Target, a polymer-forming cytoskeletal protein from Bacteroidota: MFGSKKTETVTTTPTKTTSSNGTSSALNSIVHGTKIDGKIHCEHDVRIDGTLKGSLTCDSKVIIGPTGLVDGDIECENAVIEGHFTGILTVRDSLQVKESANIKGDINTDKLVVHSGAVFNVSCLMKNEMITEKSSNGIYQEVE

Starting design, a 78-residue minibinder: GGPIEVELPFKSKKEIEGAKEIYEKLKEKFKDSKIELEPEPYKDEFIIIAYIYESELFNEFIKEFNKLEKEMQEKLAQ

Here is the predicted structure of the unmutated complex.
């Protein structure tokens, strides 16, 4: 049933790394059809065209493409949303919501740009205001 | 820790009159907020820019904007 071949040695052929020749592997890309349930941490830009359930922390830019779907928490420096997001979105600098986007949940950002046509049902979580209001209510430092 | 800068660009000539109406209604309702309407020279675009310092005010602002934009879109569809 199973023929045996004596092709013993595969001499190392690590040239695959060089023959990829310009297909960038430095880009963090989650392509359409990929599903991730869990936590991701990236230091570089991330593009999401697939599905992520869980959390993403990125030191740079997050792009959710038109086919992308994220349910959970994102923390990043800048974001561009063209697809679907539900959950908590913390963007330290600029959040751009494109015409095709659908966002639901809570956001915190310094700058918000919302293009006409986008669907967004969001509330803001301003860290400084939230902390101040809880202190004013007398439930001081045991706030979770 | 400063305010959230909210920018609401309107990129269509059909939306220009609606954008002006939305601006006037937002400015009237949110008198304590700095709200500006900036025309983009050489582009048929208008941008409403609002500076929001409080979470409750942001939530009310977004709710009102969503309502007004929906009304504008319904008028344009007629």
């Amino acid at each position: 049933m199973f023929g045996s071949k004596k092709t013993e040695t595969v001499t190392t052929t690590p040239t695959k790394t060089t023959s990829s020749n310009g297909t960038s592997s430095a880009l963090n890309s989650i392509v359409h059809g990929t599903k991730i349930d869990g936590k991701i941490h990236c230091e570089h830009d991330v593009r999401i065209d697939g599905t992520l359930k869980g959390s993403l922390t990125c030191d740079s830019k997050v792009i959710i493409g038109p086919t992308g779907l994220v349910d959970g928490d994102i923390e990043c420096e800048n974001a561009v949303i063209e697809g679907h997001f539900t959950g908590i979105l913390t963007v330290r600098d600029s959040l751009q919501v494109k015409e095709s986007a659908n966002i639901k949940g809570d956001i915190n950002t310094d700058k918000l740009v919302v293009h006409s046509g986008a669907v967004f049902n969001v509330s803001c979580l301003m860290k400084n205001e939230m902390i101040t209001e809880k202190s004013s209510n007398g439930i001081y430092q045991e706030v979770e | 820790g400063g305010p959230i800068e909210v920018e609401l660009p309107f990129k269509s000539k059909k939306e220009i009159e609606g954008a002006k109406e939305i601006y006037e209604k937002l400015k009237e309702k949110f008198k304590d907020s700095k709200i500006e309407l900036e025309p983009e020279p050489y582009k048929d675009e208008f941008i409403i820019i609002a500076y929001i310092y409080e979470s409750e005010l942001f939530n009310e602002f977004i709710k009102e904007f969503n309502k007004l934009e929906k009304e504008m879109q319904e008028k344009l569809a007629q």

The site ran from target I107 to E129. In the starting model, the binder's first strand paired with the target backbone at D110, L112 and V114, while its second helix lay along target F120 to M126 and reached the S116–G117 loop. All structures, and all judgments of whether a change helped binding, came from computation rather than experiment.

## Variant 1

V6W + S55F + N59T gave a much poorer predicted binder, with no reliable pose. Binder V6 had rested on target L112, while helix residues S55 and N59 hydrogen-bonded to the backbone of target C124. Crowding or lost hydrogen bonds could be responsible, but the changes were not separated.

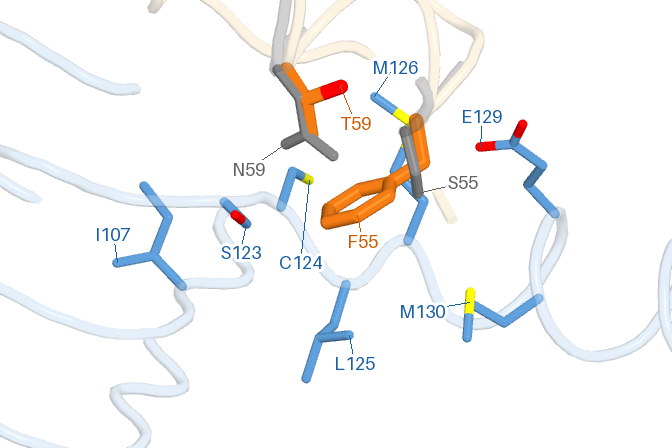
S55F and N59T on the earlier pose near target S123–M126, with old side chains gray, new ones orange and target residues blue. These views use one predicted model apiece and draw its polar contacts as dashes; the description keeps to bonds found in a majority of the models.

## Variant 2

With L8E, the modelled interface deteriorated sharply, and no dependable pose emerged. This strand leucine had packed against target V114. A charged carboxylate is costly to bury and probably suited that nonpolar neighbour badly.

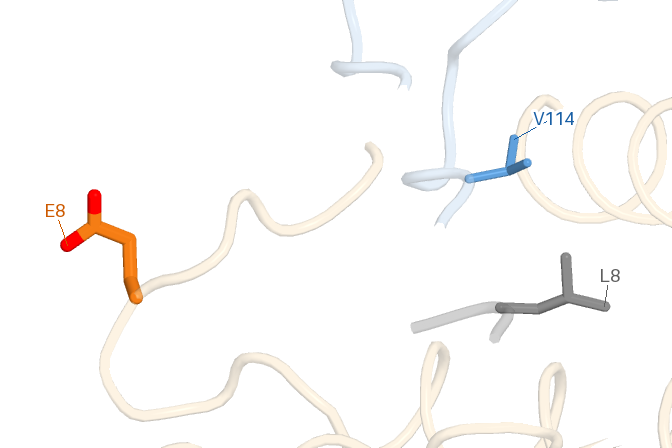
L8E on the earlier pose, beside target V114.

## Variant 3

E7A was a far poorer predicted binder and could not be placed with confidence. Binder E7 had paired with the backbone of target L112 and V114, lain against K111 and V113, and formed a salt bridge with K111. Alanine retains the backbone groups, so the side chain's reach and charge were the likely loss.

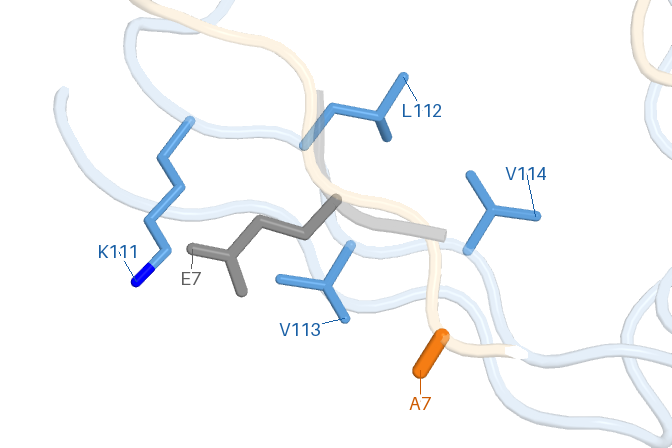
E7A on the earlier pose, opposite target K111–V114.

## Variant 4

Y53D left the modelled interface essentially unchanged. Both residues at this binder loop position only grazed target M126, so there was apparently little to lose.

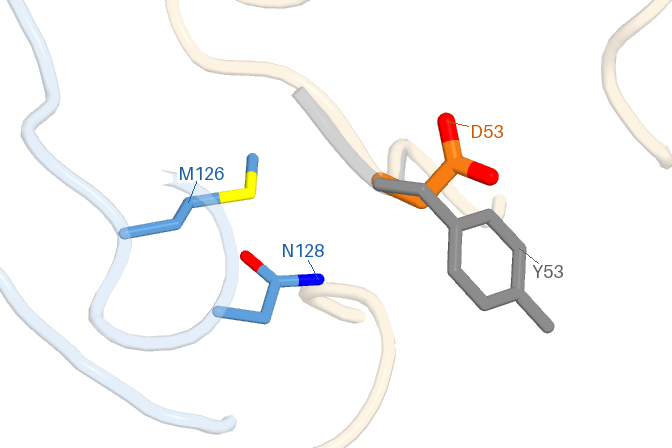
Y53D near target M126 and N128.

## Variant 5

E69D was a much better predicted binder and became the current lead. In the second helix, aspartate kept glutamate's hydrogen bonds to target S116 and the G117 backbone, and also nestled against S116. One methylene shorter, it may have held the same charge against the loop more snugly and with less flexibility.

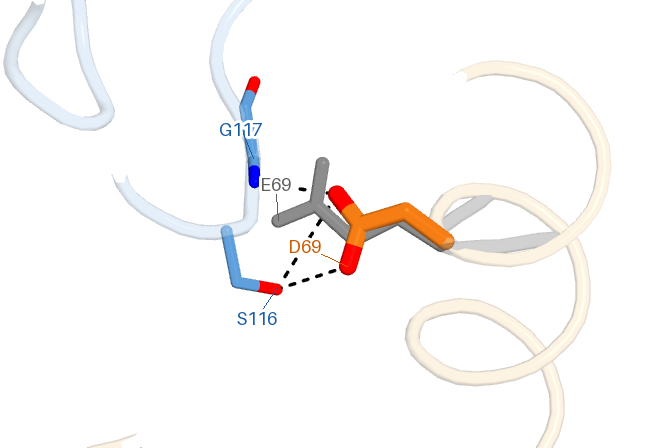
E69D by target S116 and G117, with the old binder laid onto the new pose.

## Variant 6

Under L8P + E54D + S55M, the modelled interface deteriorated severely, leaving no trustworthy pose. Binder L8 had contacted target V114, loop residue E54 had brushed M126, and S55 had hydrogen-bonded to the C124 and M126 backbone. Proline distorts strands and methionine lacks serine's hydroxyl, so either was a plausible cause.

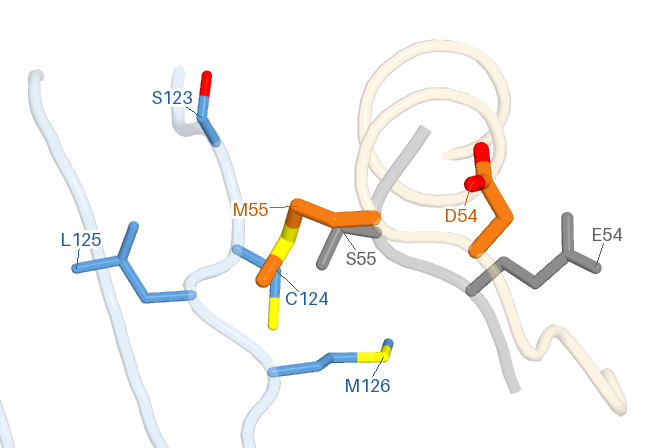
S55M and E54D on the earlier pose, near target S123–M126.

## Variant 7

G2S + I4A + E54S made a far poorer predicted binder. Strand position 4 still packed against target M126, while the new loop serines merely skimmed it. Alanine offers less hydrophobic surface than isoleucine, but the largely unchanged contacts did not explain the drop.

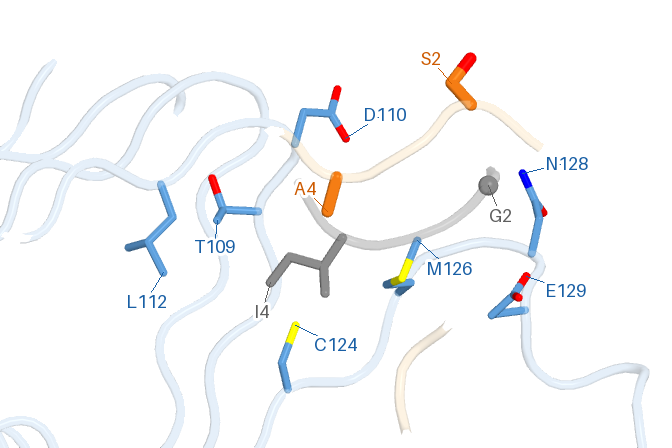
I4A and G2S near target T109, D110 and M126.

## Variant 8

I4K was a poorer predicted binder. The lysine stayed against target M126 and added a salt bridge to D110. Exposed salt bridges often contribute little, and this one apparently could not replace isoleucine's branched, nonpolar bulk.

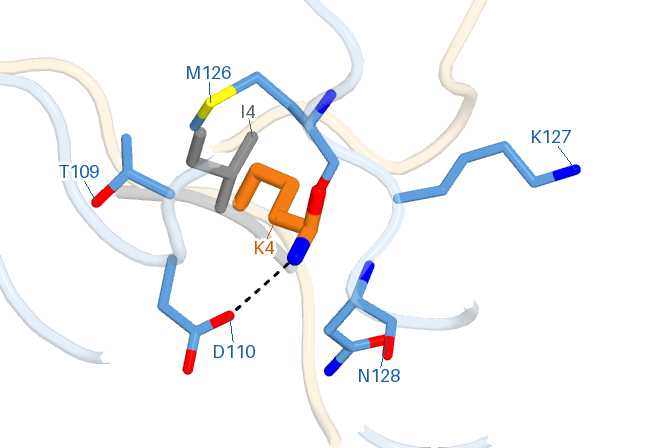
I4K by target D110 and M126, with the old binder laid onto the new pose.

## Variant 9

F58W caused the modelled interface to deteriorate greatly. From the second helix, F58 had fitted among target I107, L112, V122–C124 and M126; tryptophan contacted only T109 and L112. The binder shifted, with its P3 now pairing with target L112 and its E5 leaving the D110 backbone. The larger ring probably did not fit and pushed the strand out of register.

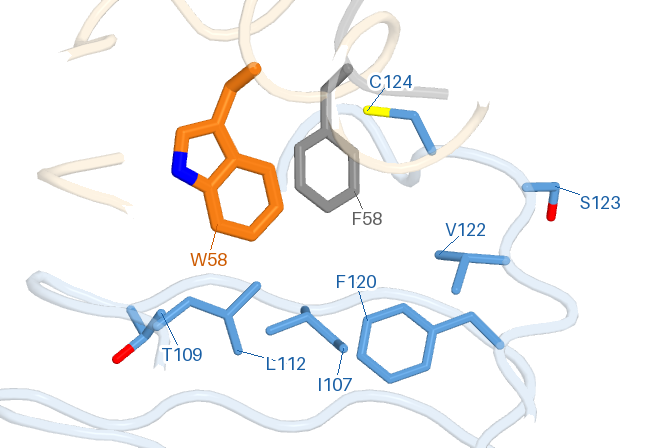
F58W among target I107, T109, L112 and V122–C124.

## Variant 10

E5Q was neither a better nor a poorer predicted binder. This strand residue stopped leaning on target K111 but kept its backbone hydrogen bonds to D110 and L112, suggesting that its backbone mattered more than its charge.

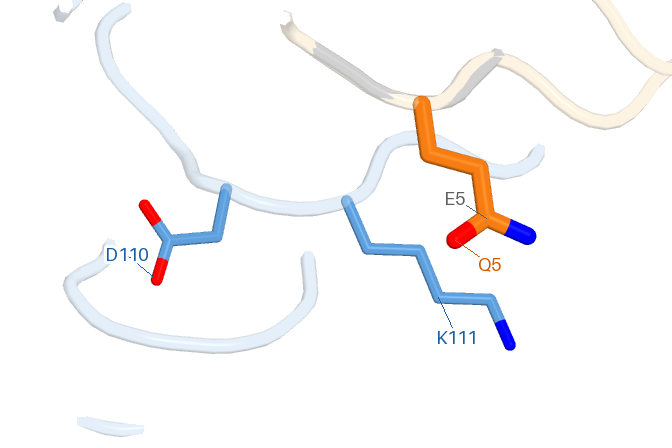
E5Q by target D110 and K111, with the old binder laid onto the new pose.

## Variant 11

With G1A + L8Y + F65K, the modelled interface held roughly steady. Binder A1 reached target N128, Y8 exchanged V114 for H115 and S116, and helix residue K65 packed against V114, which F65 had hardly touched. Target S116 gained hydrogen bonds from binder P9 and E15 but lost those from D69 and Q73. Gains and losses may have cancelled.

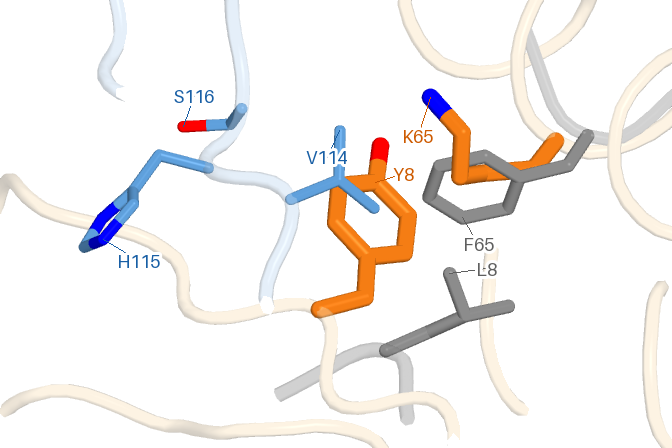
L8Y and F65K beside target V114–S116.

## Variant 12

G1A + E7D + F58W produced a much poorer predicted binder. Binder A1 made only glancing contact, and W58 kept just target L112 and C124. Binder D7 lacked the salt bridge to target K111 and paired farther along, with V114 and S116. The slipped strand resembled that of F58W alone, so the aspartate's own effect remained unclear.

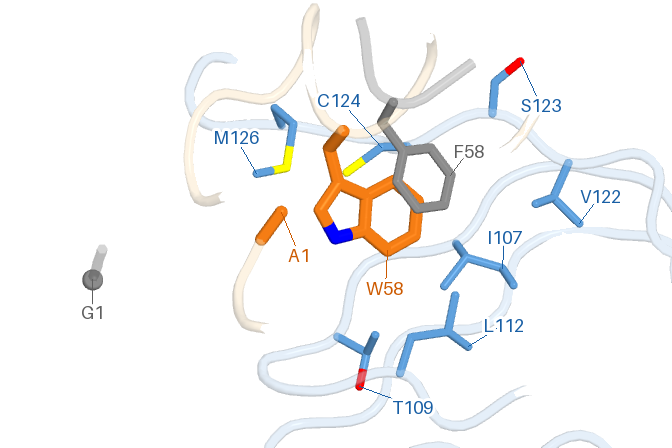
F58W and G1A near target T109, L112 and C124.

## Variant 13

After G2A + F58Y + Q73K, the modelled interface deteriorated heavily. Binder A2 scarcely met target K127, and helix residue K73 preserved the hydrogen bond to S116. Binder Y58 contacted only target L112 and L125, while N59 switched its hydrogen bond from C124 to S123. Tyrosine's hydroxyl may have been hard to accommodate in this largely nonpolar patch, although it was not tested alone.

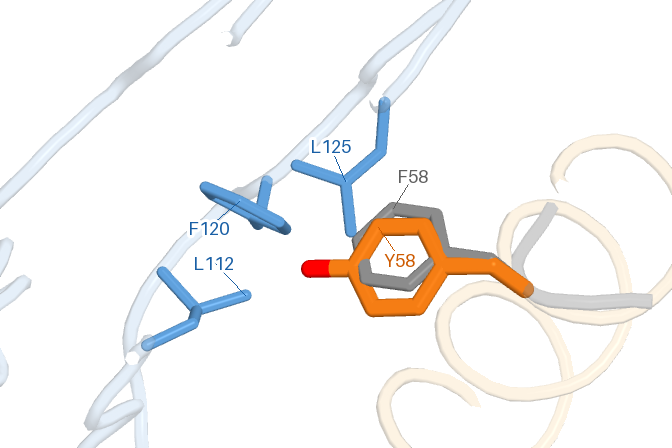
F58Y by target L112, F120 and L125, with the old binder laid onto the new pose.

## Variant 14

E56K + F65R + Q73R, all in the second helix, gave a better predicted binder that became the current lead, retaining D69. Position 56 stayed clear of the target, and R73 kept the hydrogen bond to target S116. Where F65 had grazed target V114, arginine hydrogen-bonded to the H115 and A118 backbone. Its long, donor-rich side chain suits exposed loop carbonyls, a plausible but unisolated source of the gain.

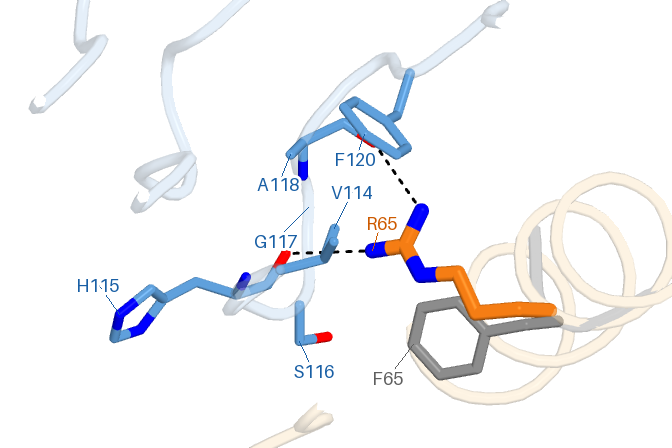
F65R by target V114–A118, with the old binder laid onto the new pose.

## Variant 15

P9K + F10Q + I52K was a far poorer predicted binder, with no convincing pose. Binder P9 had lain against target V113 and H115, F10 against S116, and I52, in the third strand, had brushed M126. Making these nonpolar positions polar may have disturbed either the interface or the binder's fold.

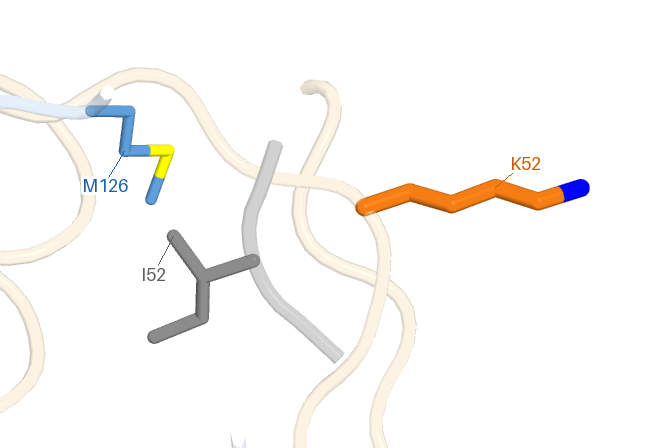
I52K on the earlier pose, near target M126.

## Variant 16

K13E + L37I + R73L left the modelled interface about as it was. Binder positions 13 and 37 had no lasting target contact before or after. Leucine 73 gave up the hydrogen bond to target S116 and only skirted the loop, so that bond appeared dispensable.

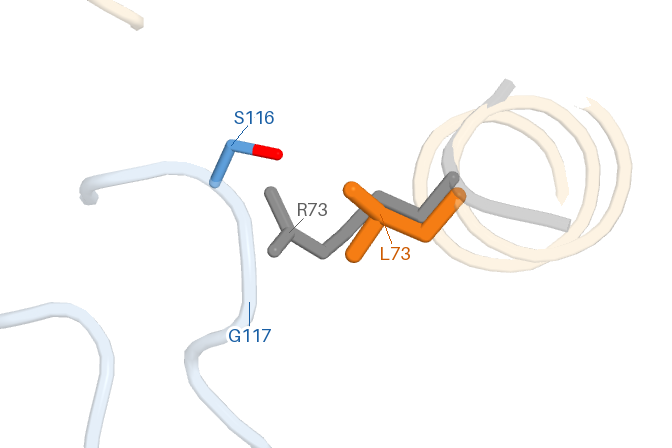
R73L near target S116 and G117.

## Variant 17

L8H made the modelled interface deteriorate steeply. Histidine still packed against target V114 and even hydrogen-bonded to its backbone. However, binder E5 lost contact with target K111, F10 with S116, and S55 its hydrogen bond to M126. The polar ring may have seated the strand less well than leucine, though the less polar tyrosine had been tolerated alongside other changes.

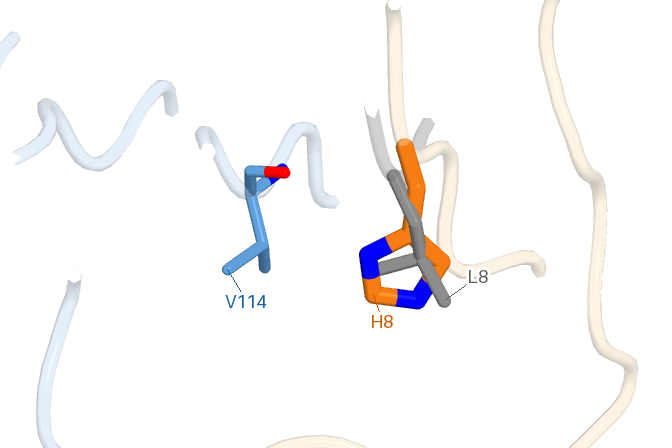
L8H beside target V114.

## The resulting design

The best design was variant 14, carrying E56K + F65R + E69D + Q73R. It was a far better predicted binder than the start, with a confidently modelled interface.

Final sequence: GGPIEVELPFKSKKEIEGAKEIYEKLKEKFKDSKIELEPEPYKDEFIIIAYIYESKLFNEFIKERNKLDKEMREKLAQ

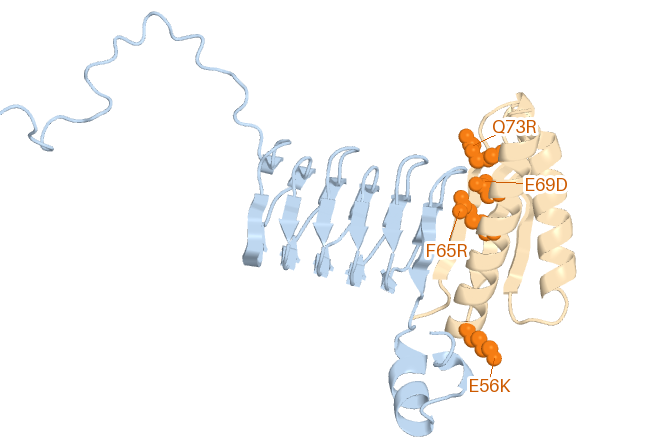
The final complex, with the target pale blue, the binder pale orange and side chains that differ from the start as orange spheres.

## What the predictions favored

The predictions favored a binder strand paired in register with target D110–V114. Binder I4 suited target M126, E7 supplied length and negative charge beside target K111, and L8 gave nonpolar cover to target V114. Position 5 accepted glutamine as well as glutamate.

On the helix, the models preferred phenylalanine at 58, among target I107, L112 and V122–C124. Binder S55, N59 and N66 provided polar groups for the target backbone, and I62 covered target F120, though none was tested alone. The target's H115–A118 loop favored a short acid at binder position 69 and possibly arginine at 65, whereas 53 and 73 appeared permissive.

The changes to avoid were larger rings at 58, glutamate or histidine at 8, alanine at 7 and lysine at 4. A new salt bridge or hydrogen bond did not by itself make a better predicted binder when it replaced a well-fitted hydrophobic side chain.